Side-chain substitutions in a minibinder against a Paenibacillus phosphopantetheine-binding protein

The starting design is an 87-residue minibinder that lays two helices against a phosphopantetheine-binding protein from Paenibacillus. Its structures and all effects on binding are computed, not measured.

Target: MSETKQRLLNLLQENNLIKESDIPSIDEKGLTTLGINSLTFVKIIVLIEEEFNIVFEDMELNFELFSSLEEIVTMIERKL

Starting design: MSEAERRAVEEEIRAREARIVLFQGLTRAAKGLLRVVEEEYEEVKGEGERGREVEELLEATRDLVSAFEAHVRFHRKRLARARARLQ

Predicted structure:
Amino acid sequence: MSETKQRLLNLLQENNLIKESDIPSIDEKGLTTLGINSLTFVKIIVLIEEEFNIVFEDMELNFELFSSLEEIVTMIERKL
Amino acid sequence: MSEAERRAVEEEIRAREARIVLFQGLTRAAKGLLRVVEEEYEEVKGEGERGREVEELLEATRDLVSAFEAHVRFHRKRLARARARLQ
């Protein structure tokens, strides 16, 4: 598990957006399979931008991003 | 500063300005929702499961407003730094 991925999962757990028991499902199916809504999506974007000190481009802010945890991690790492 | 570096800083400024405008609007909307949820909670507090459900929504809505306000401050601070680099 990459350092970025571990930081992301810790961030989400610390903010009560996921539980540790959710992690296997998130690894397999991404975040959208947990039924997160549009407000939660925006909150997650906020948390990521602040934790990693990055700014997503408008084209990157879409629900398809959240269907793959690895894609989110890759995008974060590209901006570091 | 090279021209490429200047362009990158100018792009950062535009992105952060847009983010600030977006989240100022989202904050206003979230505060509107908060007022509605606060009124509902006053009607149902102490009413068992319904009161508990609305209380959870109230806390989540407060957290959302706080997060959005903090995000505006986050970008404002960095916007100021970026603008200073162009001086």

Binder F23, L64 and F68 cover a hydrophobic helical patch formed by target L39, V42 and V46. Binder H71, F74 and H75 gather around target E49 and E50, while R16, R19 and R78 reach the target loop containing N53, V55 and F56. The starting design serves as the current lead until a variant surpasses it.

The first trial, A67→L, replaces a second-helix alanine that only grazes target V46 and E50. The substitution is predicted to improve binding and is carried forward. Leucine packs against target K43 and V46, probably filling space that a methyl group cannot reach.

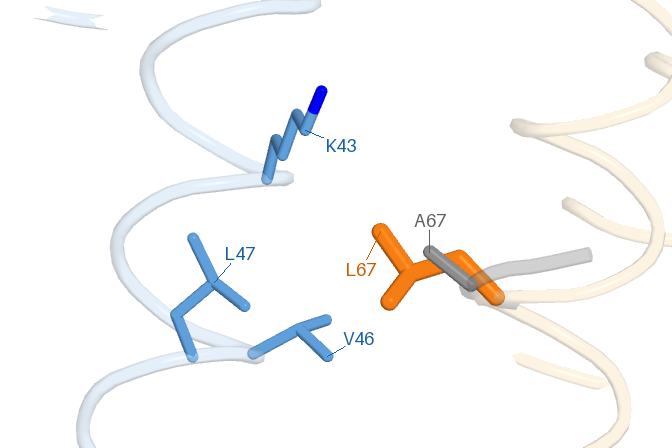
A67→L beside target K43, V46 and L47, with the old side chain gray, the new one orange and target residues blue. Each close-up shows one of several predicted models, with close polar atoms joined by dashes; the text counts only contacts that most of the models share.

L67→I alters the branching of that leucine, which rests on target K43 and V46. The predicted affinity trails that of the current lead, so leucine stays. Isoleucine keeps both partners and binder D63 gains a salt bridge to K43, but binder R19 stops packing on target E49. Branching close to the backbone may fit less comfortably here.

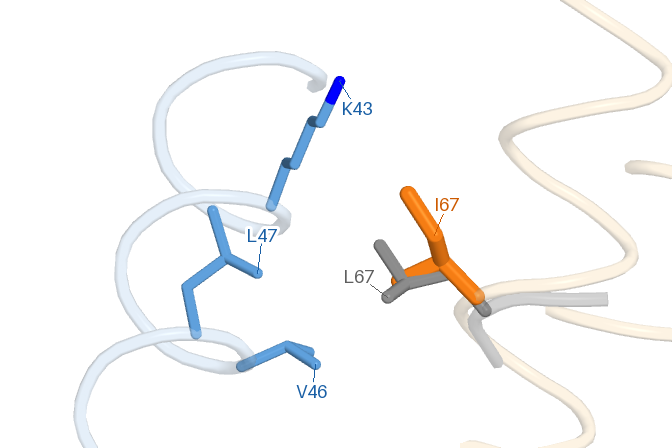
L67→I with target K43, V46 and L47.

R19→Q removes a first-helix arginine that packs on target E49, forms salt bridges with E49 and D58, and hydrogen-bonds to the F56 backbone. The variant is expected to bind about as well and is not adopted. Glutamine finds no stable partner and the binder docks differently, so the tie does not show that these contacts are dispensable in the original arrangement.

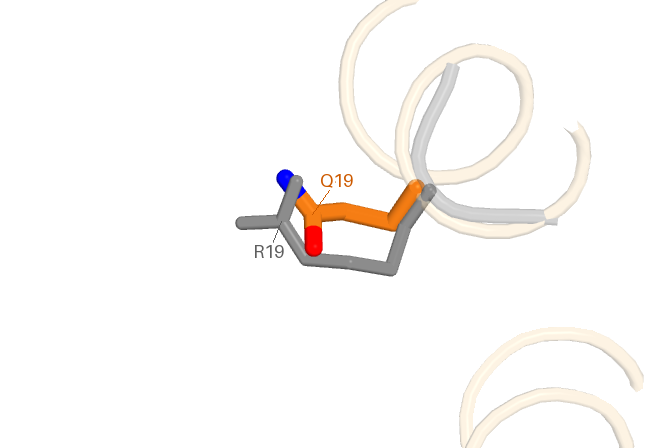
R19→Q, with the old binder laid onto the new pose and no target residue near enough to draw.

R19→N/L64→F/F74→L changes the same arginine, the leucine on target L39 and the phenylalanine on target E49 and E50. Together they are predicted to impair binding severely, and the lead stands. No reliable pose emerges. With three separate sites disturbed, the loss cannot be assigned to one.

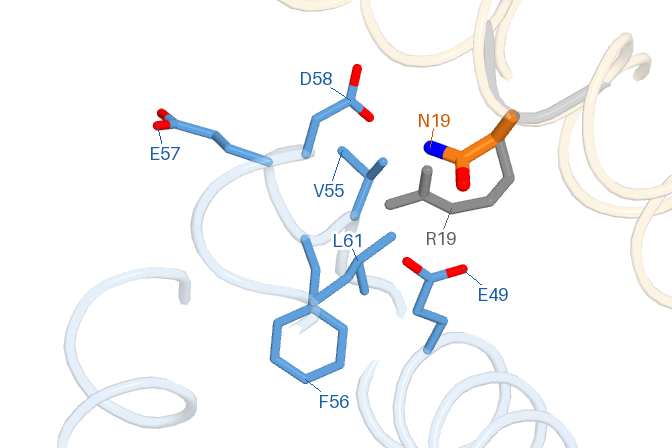
R19→N laid onto the earlier pose, with target E49, V55, F56, E57, D58 and L61.

R16→L/L67→V/H71→M replaces residues lying on target V55, on K43 and V46, and on V46, E49 and E50, respectively. The computed affinity falls below that of the current lead, which is retained. In a different pose, L16 has no lasting contact, V67 meets target L39 and M71 meets V42. Methionine cannot reproduce the histidine's hydrogen bonds to both glutamates, which may contribute.

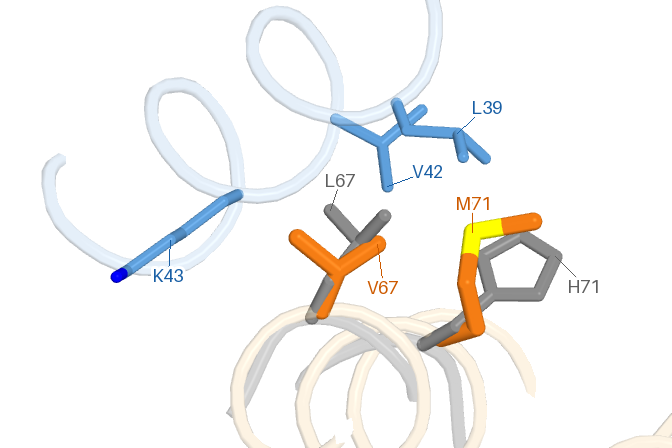
H71→M and L67→V with target L39, V42 and K43, the old binder laid onto the new pose.

R16→T/F23→V/L26→M acts on the first helix, where R16 lies on target V55, F23 covers V42 and V46, and L26 brushes V42. The variant is predicted to bind worse and is dropped. M26 packs on V42, but T16 and V23 lose touch, and binder R19 and H75 each give up a contact with target E49. Gains along the second helix apparently do not compensate.

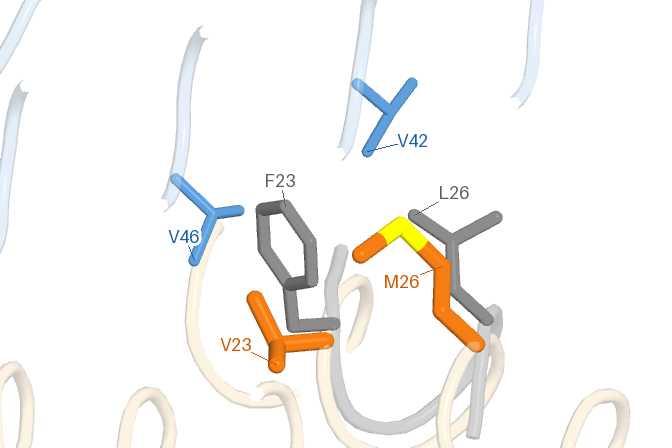
F23→V and L26→M with target V42 and V46.

H75→K exchanges a histidine that hydrogen-bonds to target E49 and packs on V55. Modelled binding deteriorates sharply, and histidine stays. The variant cannot be placed with confidence. Lysine could in principle pair with glutamate, so the ring's shape and hydrogen-bond geometry probably matter more than positive charge.

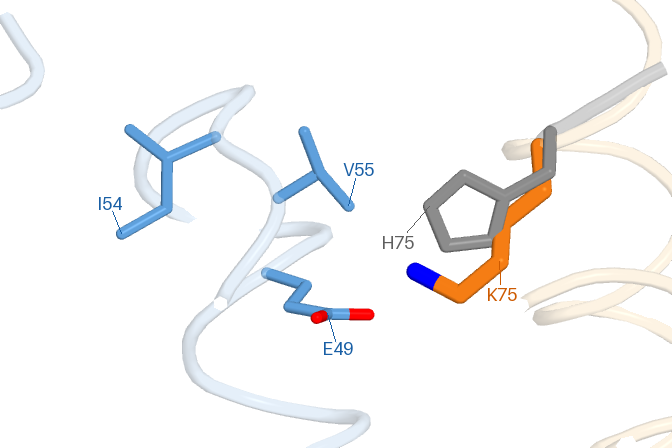
H75→K laid onto the earlier pose, with target E49, I54 and V55.

R16→M puts a flexible, nonpolar chain in place of the arginine on target V55. Its expected affinity is lower than the current lead's, and it is set aside. Methionine makes no persistent contact. Binder F74 and R78 gain packing on the loop, but R19 loses its packing on target E49 and H75 its hydrogen bond there, suggesting that R16 helps position its neighbours.

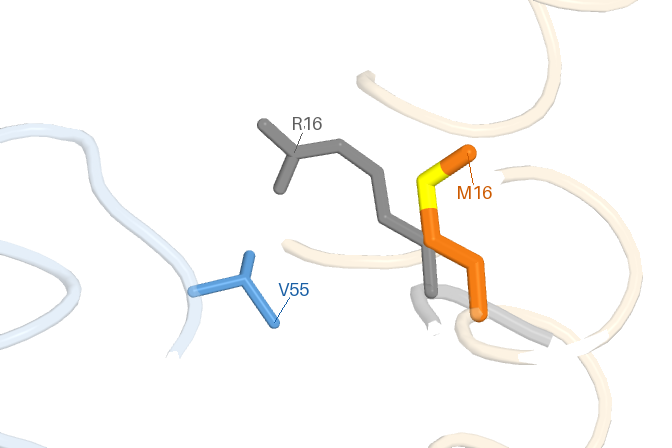
R16→M with target V55.

R16→Y offers target V55 an aromatic ring instead of that arginine. This variant is predicted to bind less well, leaving the lead unchanged. The binder adopts another pose, with tyrosine just skimming target D58. Bulk alone does not seem to replace arginine's long, polar-tipped chain.

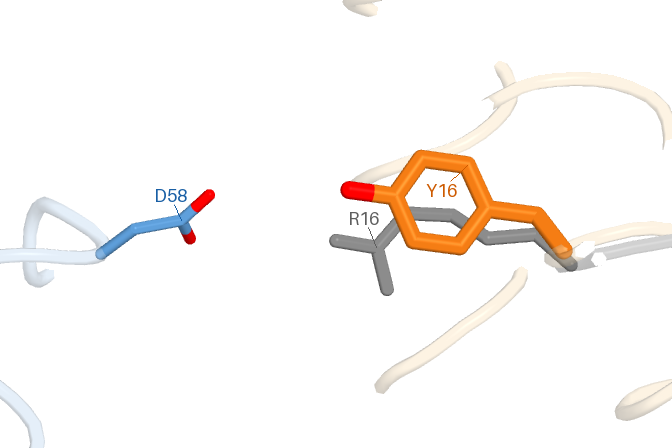
R16→Y with target D58, the old binder laid onto the new pose.

A15→M/F23→Y/F74→I enlarges an alanine against target V55 and alters the rings on V42 and V46 and on E49 and E50. The combination greatly weakens predicted binding and is discarded. No credible pose results. Crowding near V55, a hydroxyl on the hydrophobic patch or loss of the flat ring at 74 could each be responsible.

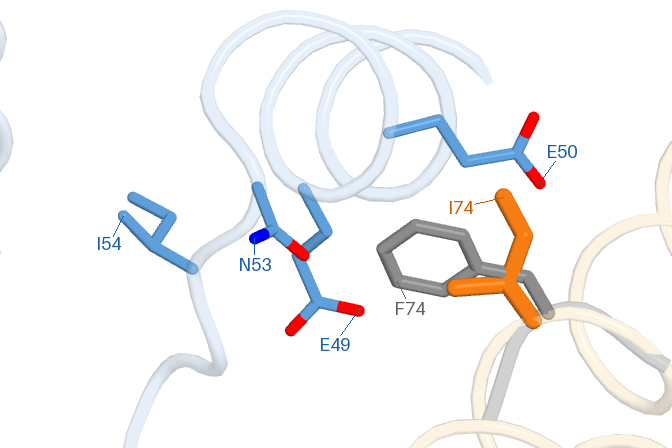
F74→I laid onto the earlier pose, with target E49, E50, N53 and I54.

R78→Q shortens and neutralizes a second-helix residue that hydrogen-bonds to target N53. The predicted affinity exceeds that of the current lead, and the variant takes its place. Q78 and binder F74 now pack on N53, while binder R16 supplies a hydrogen bond to it. The smaller side chain may let them settle around the asparagine, although binder R19 loses its bridge to target D58 and H75 its packing on V55.

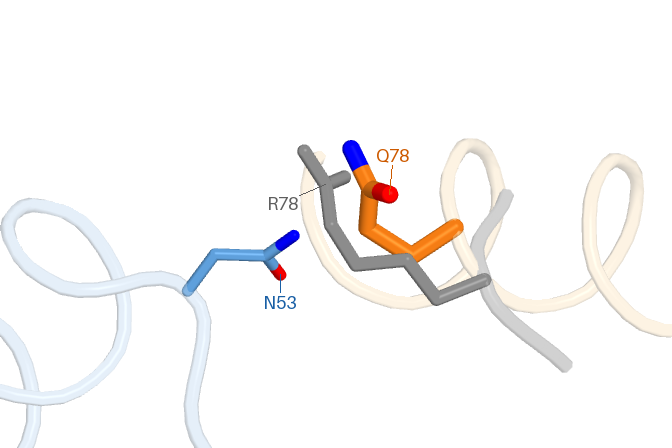
R78→Q with target N53.

A70→G removes a methyl group at the fringe of target E50. The variant is expected to bind better and becomes the current lead. Glycine is equally peripheral, though binder R19 regains its salt bridge to target D58. The local contacts do not explain the gain, and glycine usually destabilizes helices.

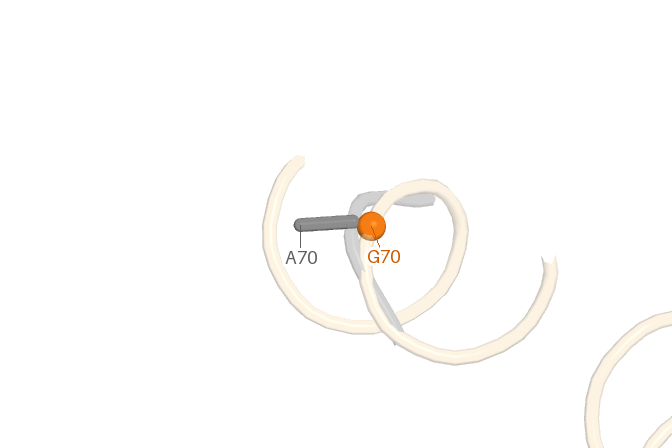
A70→G, with no target residue near enough to draw.

I13→V/R19→Q/E40→L combines two positions lacking stable target contacts with the arginine that engages target E49, F56 and D58. The set is predicted to strengthen binding, and all three substitutions are kept. Q19 now hydrogen-bonds to E49 and packs on E49 and V55, while V13 and L40 remain off the interface. Since R19→Q alone was neutral in an earlier background, no single substitution can take the credit.

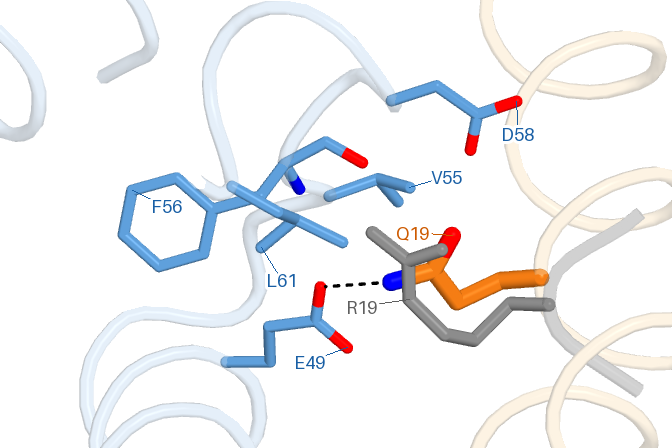
R19→Q with target E49, V55, F56, D58 and L61.

R16→S truncates the arginine that now both hydrogen-bonds to target N53 and lies on V55. Computed affinity drops far below that of the current lead, so arginine remains. There is no dependable pose. Serine is presumably too short for either role, consistent with the earlier losses at this position.

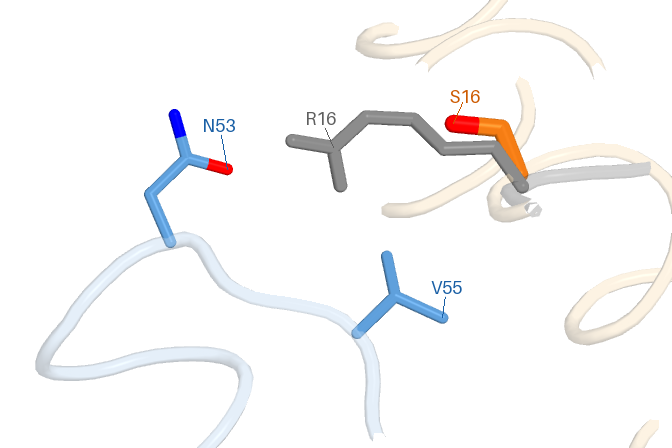
R16→S laid onto the earlier pose, with target N53 and V55.

A15→L enlarges the alanine resting on target V55. The variant is predicted to bind much worse and is rejected. The pose shifts, leucine makes no sustained contact, and binder Q19 loses its packing on target E49. The close approach to V55 probably leaves room only for a small side chain.

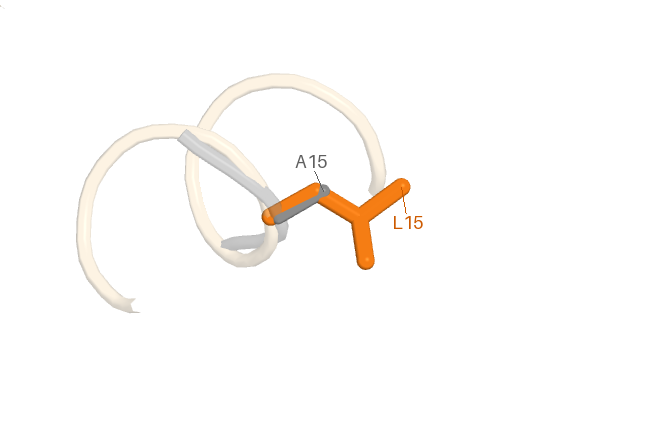
A15→L, with the old binder laid onto the new pose and no target residue near enough to draw.

R16→E/L22→E/L64→S changes the arginine on target N53 and V55, a leucine grazing L61 and the leucine on L39. Modelled binding suffers heavily, and the lead is unchanged. No trustworthy pose is found. Added negative charge near an acidic surface and lost hydrophobic cover are both plausible causes, which this trial cannot separate.

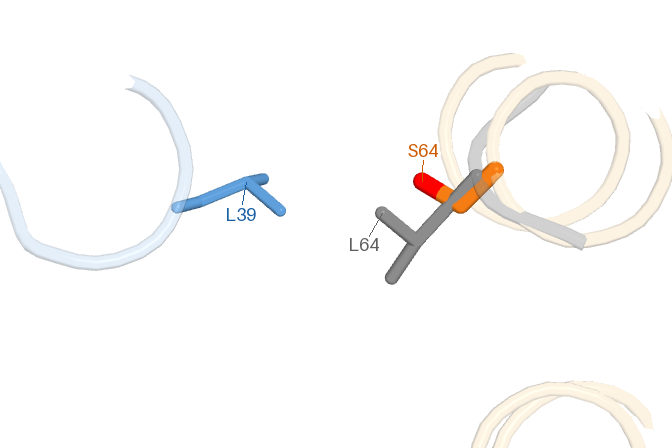
L64→S laid onto the earlier pose, with target L39.

The best design overall carries I13→V/R19→Q/E40→L/A67→L/A70→G/R78→Q. It has a confidently modelled interface and is predicted to bind far better than the starting design.

Final design: MSEAERRAVEEEVRAREAQIVLFQGLTRAAKGLLRVVEELYEEVKGEGERGREVEELLEATRDLVSLFEGHVRFHRKQLARARARLQ

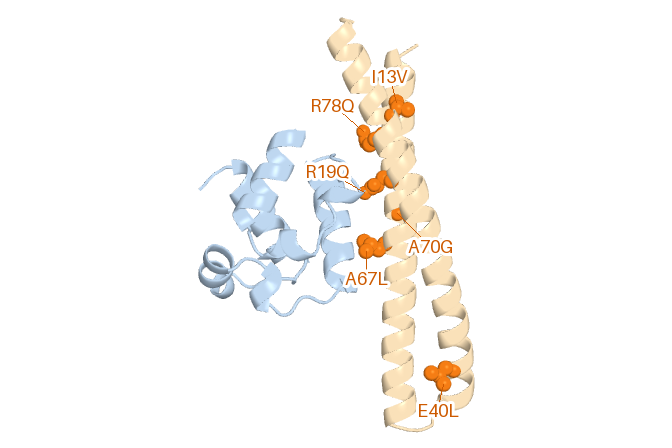
The final complex, with the target pale blue, the binder pale orange and side chains that differ from the start as orange spheres.

The predictions favor a binder that covers the target's hydrophobic helix face with F23, L64, L67 and F68, with leucine preferred to alanine or isoleucine at 67. Around target E49 and E50, they favor the hydrogen-bonding histidines H71 and H75 alongside the ring of F74. The evidence for F23, L64, H71 and F74 comes only from contacts and combined substitutions, and F68 is untested. At the target loop, they favor a small residue at binder position 15, arginine at 16 to span N53 and V55, and glutamine at 78. Position 19 can engage target E49 through either arginine or glutamine, and the peripheral position 70 does better with glycine than alanine. The changes to avoid, on these predictions, are replacing R16, adding bulk at 15 and substituting lysine for H75.